A phenylalanine on an exposed helix, with glutamates to either side, marked the site on the target, a Stage 0 sporulation protein A homolog from Eubacteriales. Beside that helix ran a strand bearing two aspartates. All structures and effects on binding described here were computed rather than measured.

Target sequence: MRILIAEDDYVNRRFLFKFFSQYGDCDMVVNGEEAVQAFMFSVEEKDPYDVVCLDIMMPKLDGLKALKMINSIEKEKQITYENLSKKFVITALDNAKDVQNAFELGCEVYVTKPINTDKLIEVMKKLNLDIDDKK

Starting minibinder, 79 residues: MKLTKKEKKEARKLLRRLWRNILKLQRKFFLGKIDEKEFKESLAKVKEKIEKAEKYYKGVKEIEKLTKRTKELLEQVNN

Structure prediction before any mutation:
């Protein structure tokens, strides 16, 4: 399982990496532009990410714009429904409009800051990923 | 100044490879599979390749951004 983590905050990025590395290979990027670039390269290599984690509040290209561009890449490359990446977003509390926009763009789950292990376990369950499939 | 269609394709293929190398090195370091000294040395070698690519493919913003990203990673490790 390949996981892309897009988070500009070092502490959050390291925490996400430590958690998700139990389930697959994690790549880390620090802004939306890098997330889109890494995702496009993964599709070109025919080794796409299975899970994409996006912080909504990133510099340069925010997480919602990155999510929209990633969806466009999947549509352009005719990725089948079963092979679509599973996407979740990280957001600050009470950002309901951005959360609604993320769901409209194909995000399946959101997590509020501060992040912790219990919240991430809930994400795994909601993404229908087996928690017992640790590598 | 402008790259030919062939040169743009070559630059993109090279950029993809260099990007993958950086992400791999970062992953290995965060997992503890390589130590700080090995990470710095390997990253410096990738940085040299990026800088050569930047000179050869002038004006490719993605390569310039990758140079900046690599410098930031090296600074982070030095702290």

The binder's first helix lay across that phenylalanine, F41, and directed arginines at the target's D27, E44 and E45. Its third helix approached target E34.

The first design carried W19R/L23V. In the binder's first helix, W19 had rested against target E34, A38 and F41, and L23 against target D27. Predicted binding was far worse than that of the starting design, which remained the running best. No reliable pose emerged. Losing an aromatic ring beside target F41 may have hurt, but this pairing could not separate the two replacements.

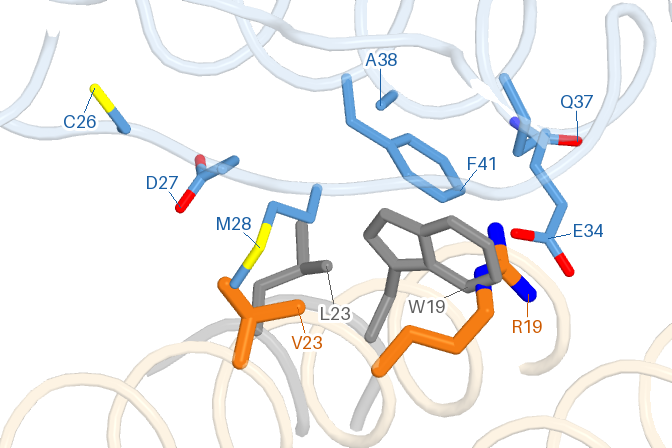
W19R/L23V laid onto the earlier pose near target D27, E34, A38 and F41, with old side chains gray, new ones orange and target residues blue. Each close-up shows one of several predicted models, with close polar atoms joined by dashes; the discussion ignores those that don't recur across predictions.

R12L/R27L replaced two first-helix arginines: R12 had paired with target E44, while R27 had paired with target D27 and touched F17 and D25. As a result, computed affinity decreased. The binder could not be placed with confidence, plausibly because leucines cannot form the salt bridges that had oriented it.

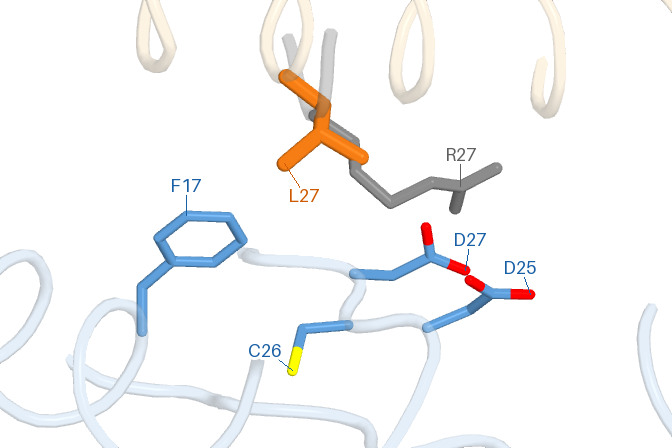
R27L beside target F17, D25, C26 and D27.

L31D changed a leucine at the end of the first helix that had touched target F17. Given this replacement, the binder was expected to bind far better, and it became the running best. D31 still touched F17. Elsewhere, binder R20 gained a salt bridge to target D47 and binder R69 a hydrogen bond to target Q37, although binder E72 neared the like-charged target E33. The benefit may have come from a small resettling of the interface, since aspartate is no natural partner for a phenyl ring.

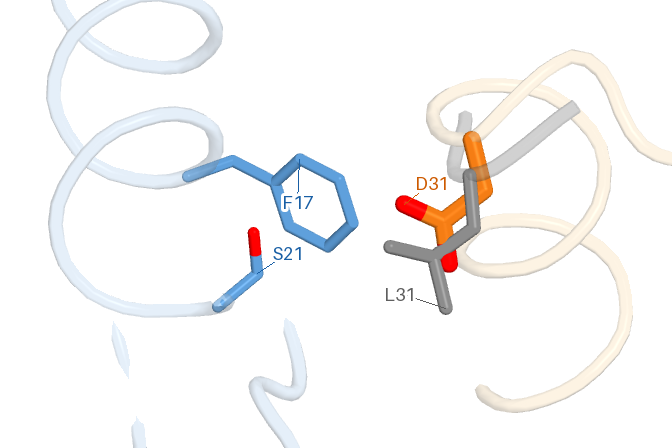
L31D beside target F17 and S21.

Q76R altered a third-helix glutamine that had leaned on target V30. It left the design a stronger predicted binder and was carried forward with L31D. The arginine kept the V30 contact and added a salt bridge to target E34, suggesting that its long stem and charged tip both found suitable partners.

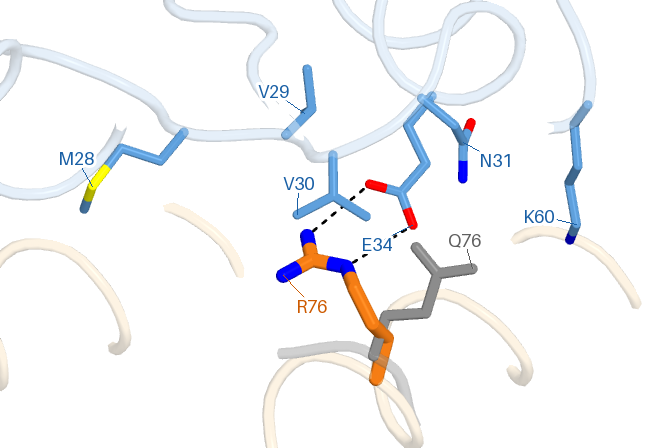
Q76R near target V30, E34 and K60.

R12W exchanged the arginine paired with target E44 for a large aromatic residue. With the binder carrying it, modelled affinity held about steady, and the running best was unchanged. The tryptophan met target F41 and hydrogen-bonded to E44, while other contacts came and went across the interface. New packing apparently offset the lost salt bridge.

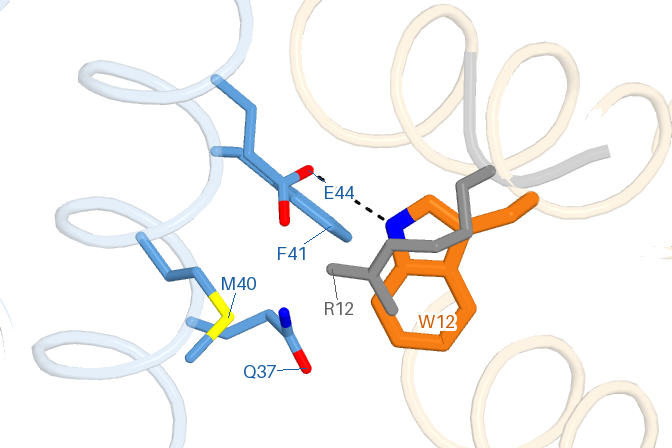
R12W near target Q37, M40, F41 and E44.

Q26W replaced a first-helix glutamine that had lain against target M28 and hydrogen-bonded to its backbone. Predicted binding afterward was far worse than that of the running best. Tryptophan still touched M28 but lost the hydrogen bond, so the target's strand probably needed a well-placed amide more than extra bulk.

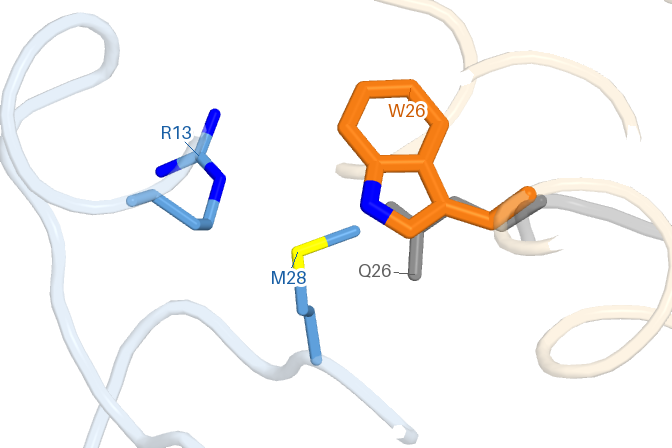
Q26W beside target R13 and M28.

L23A shortened the binder leucine that had sat against target D27. Computed affinity decreased sharply as a result. Alanine still reached D27, but binder R20 no longer rested on target E45. A lone methyl group probably left this central part of the interface underfilled.

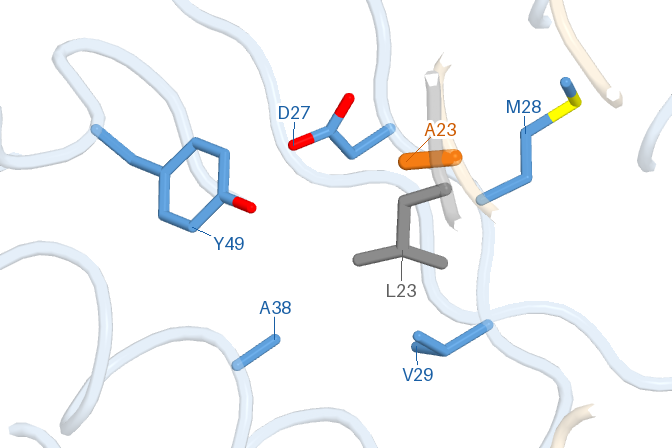
L23A among target D27, M28, V29, A38 and Y49.

L23R put a positive charge in place of the same leucine, next to target D27. So changed, the binder was predicted to bind far worse. The arginine did form a salt bridge with D27, but it also approached target R2, and binder R76 neared target K60. Binder Q26 lost its backbone hydrogen bond as well. Repulsion and disturbed neighbors seemingly outweighed the new ion pair.

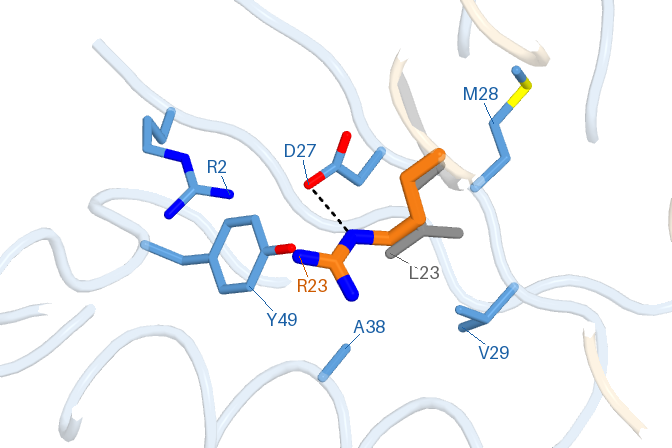
L23R among target R2, D27, V29 and Y49.

L23V, this time alone, offered target D27 a smaller, branched hydrophobe in place of leucine. It left a much weaker binder in the prediction. The D27 contact persisted, and only the contact of binder L73 with target E34 disappeared, which hardly explained so large a drop. Leucine's reach and shape may have fitted here in a way that alanine, arginine and valine could not match.

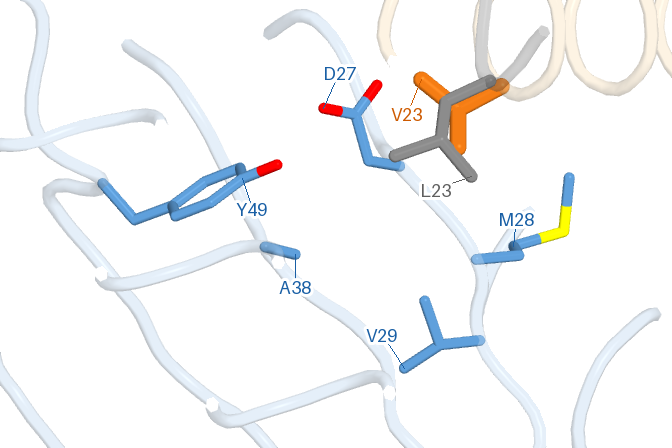
L23V among target D27, M28, V29, A38 and Y49.

R16N/R20E changed two first-helix arginines. R16 had touched target F41 and E45 and paired with E44, while R20 had paired with target E45 and D47, close to target R2. With both replacements, expected affinity fell steeply. Each new residue touched F41, but the salt bridges were gone and binder E20 faced the like charge of target E45. This acidic patch likely needed positive partners, though neither replacement could be blamed individually.

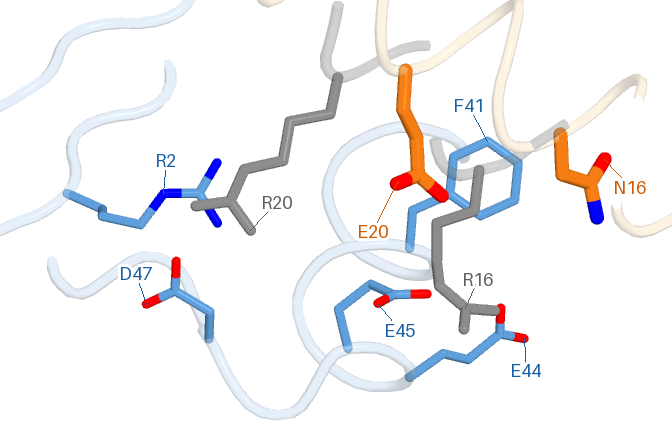
R16N/R20E near target R2, F41, E44, E45 and D47.

R20K/F30V altered the arginine bridging target E45 and D47, along with a first-helix phenylalanine that had touched target Y10, F17 and M28. Modelled binding was worse than that of the running best. Lysine kept only the E45 bridge and valine lost Y10, although binder R27 gained a hydrogen bond to the backbone of target C26. Either loss could have contributed; lysine is less suited than arginine to spanning two carboxylates.

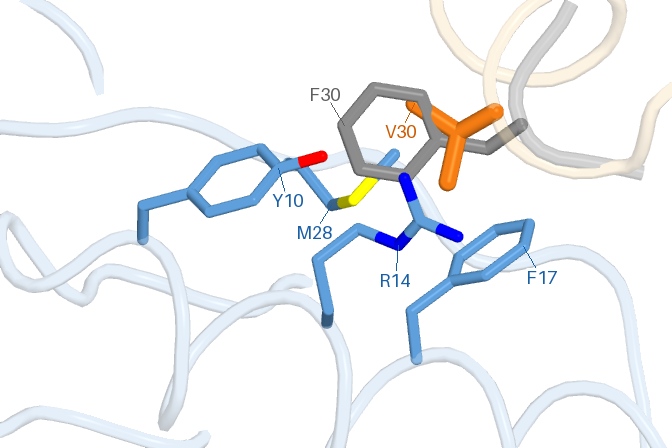
F30V near target Y10, R14, F17 and M28.

L66F enlarged a third-helix leucine that had rested on target Q37 and F41. Predicted affinity decreased as a result. The phenylalanine touched only Q37, and binder L73 parted from target E34. The rigid ring perhaps could not settle against F41 as leucine had.

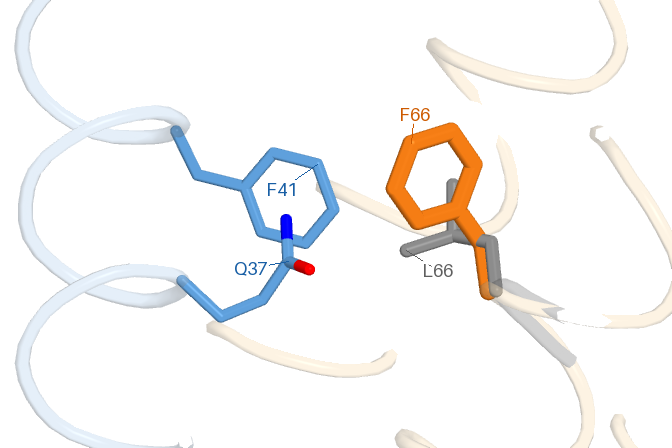
L66F beside target Q37 and F41.

R12E reversed the charge of the binder arginine paired with target E44. Given this replacement, the binder was expected to bind worse. The glutamate made no lasting contact with the target, and binder R20 stopped resting on target E45. Unlike arginine or tryptophan, glutamate could not donate a hydrogen bond to E44, which may explain the difference.

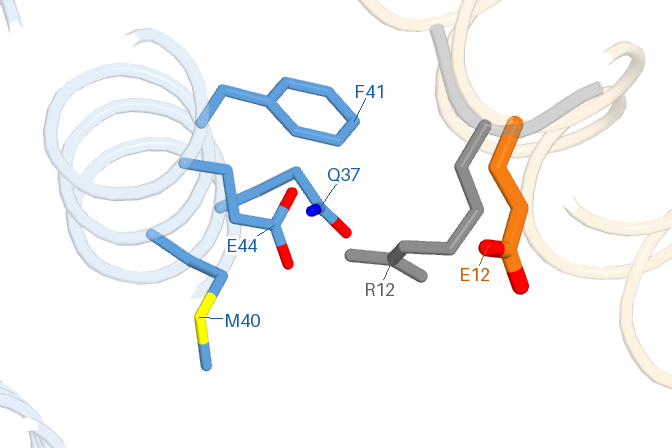
R12E near target Q37, M40, F41 and E44.

W19Y/F30A reduced two binder aromatics: W19 had covered target E34, Q37, A38 and F41, and F30 had met target Y10, F17 and M28. The pair left a stronger predicted binder, which became the running best. Tyrosine retained Q37, A38 and F41, and alanine only F17. Binder R17 gained a salt bridge to target E45, while binder R20 gave up its own and met F41. Smaller side chains may have let the helix seat more comfortably, but neither replacement was tested alone.

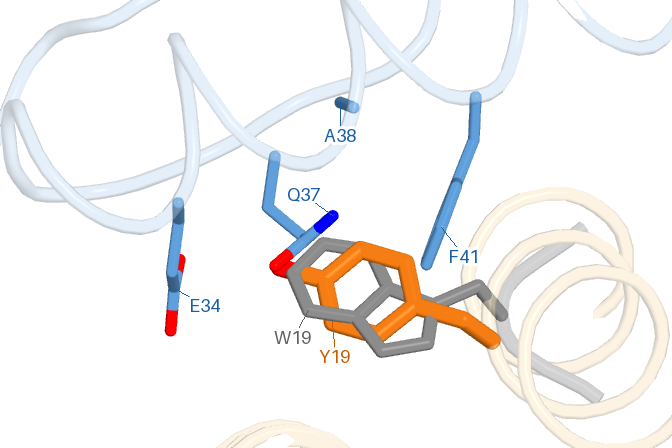
W19Y near target E34, Q37, A38 and F41.

L66Q/R76L changed the third helix, where L66 had touched target F41 and R76 had lain on target V30 and paired with E34. With the binder carrying both, computed affinity fell greatly, and no dependable pose was found. Removing a hydrophobic contact and a salt bridge together may have unmoored that helix.

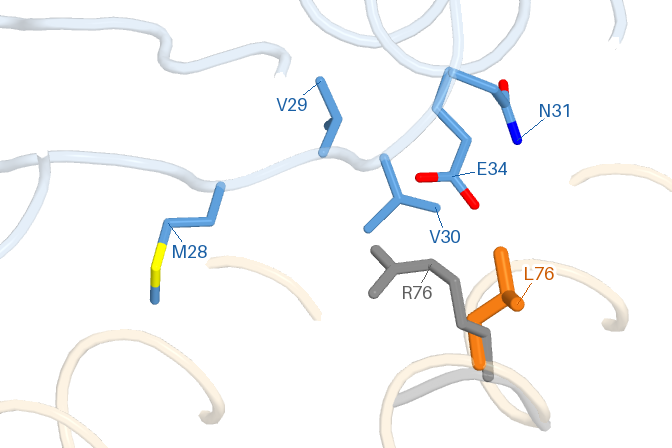
R76L laid onto the earlier pose near target V30, N31 and E34.

R76L alone removed the arginine that had engaged target V30 and E34. Predicted binding was far worse than that of the running best. The binder adopted a different pose, with the leucine against target E33 and E34 and no salt bridge between them. Together with the gain from Q76R, this suggested that positive charge here helped hold the binder in place.

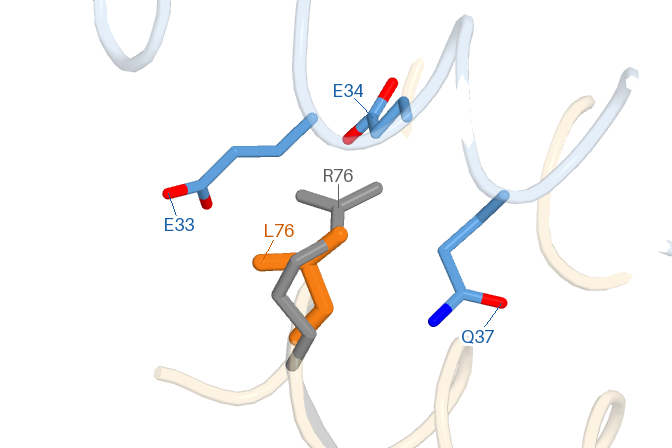
R76L near target E33, E34 and Q37, with the old binder laid onto the new pose.

The best design overall carried W19Y/F30A/L31D/Q76R. It was predicted to bind far better than the starting design, with a confidently modelled interface.

Final sequence: MKLTKKEKKEARKLLRRLYRNILKLQRKFADGKIDEKEFKESLAKVKEKIEKAEKYYKGVKEIEKLTKRTKELLERVNN

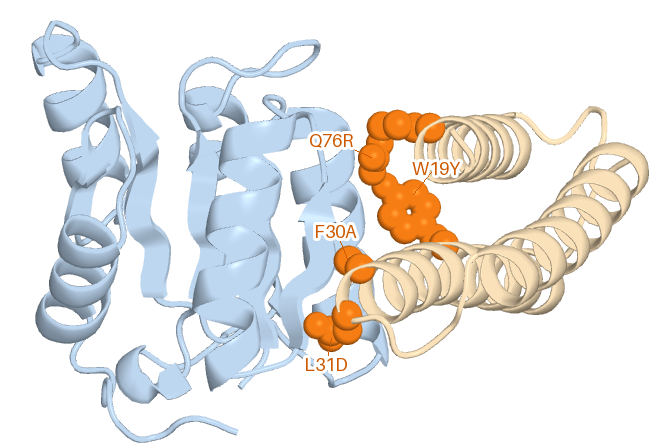
The final complex, with the target pale blue, the binder pale orange and side chains that differ from the start as orange spheres.

Overall, the predictions favored a binder that met the target's acidic residues with arginines: R16 and R20 toward the patch of E44, E45 and D47, R27 toward D25 and D27, and R76 toward E34. Of these, only position 76 was tested alone. Binder position 12 accepted arginine or tryptophan opposite target E44. In the middle of the interface, the predictions favored leucine at binder position 23, glutamine at 26 for the backbone of target M28, and an aromatic at 19 and leucine at 66 against target F41. Near target F17, they preferred aspartate at binder position 31, and alanine at 30 when accompanied by tyrosine at 19. The changes to avoid were acids facing target E44 and E45, a smaller or positively charged residue at binder position 23, bulky rings at 26 or 66, and leucine at 76.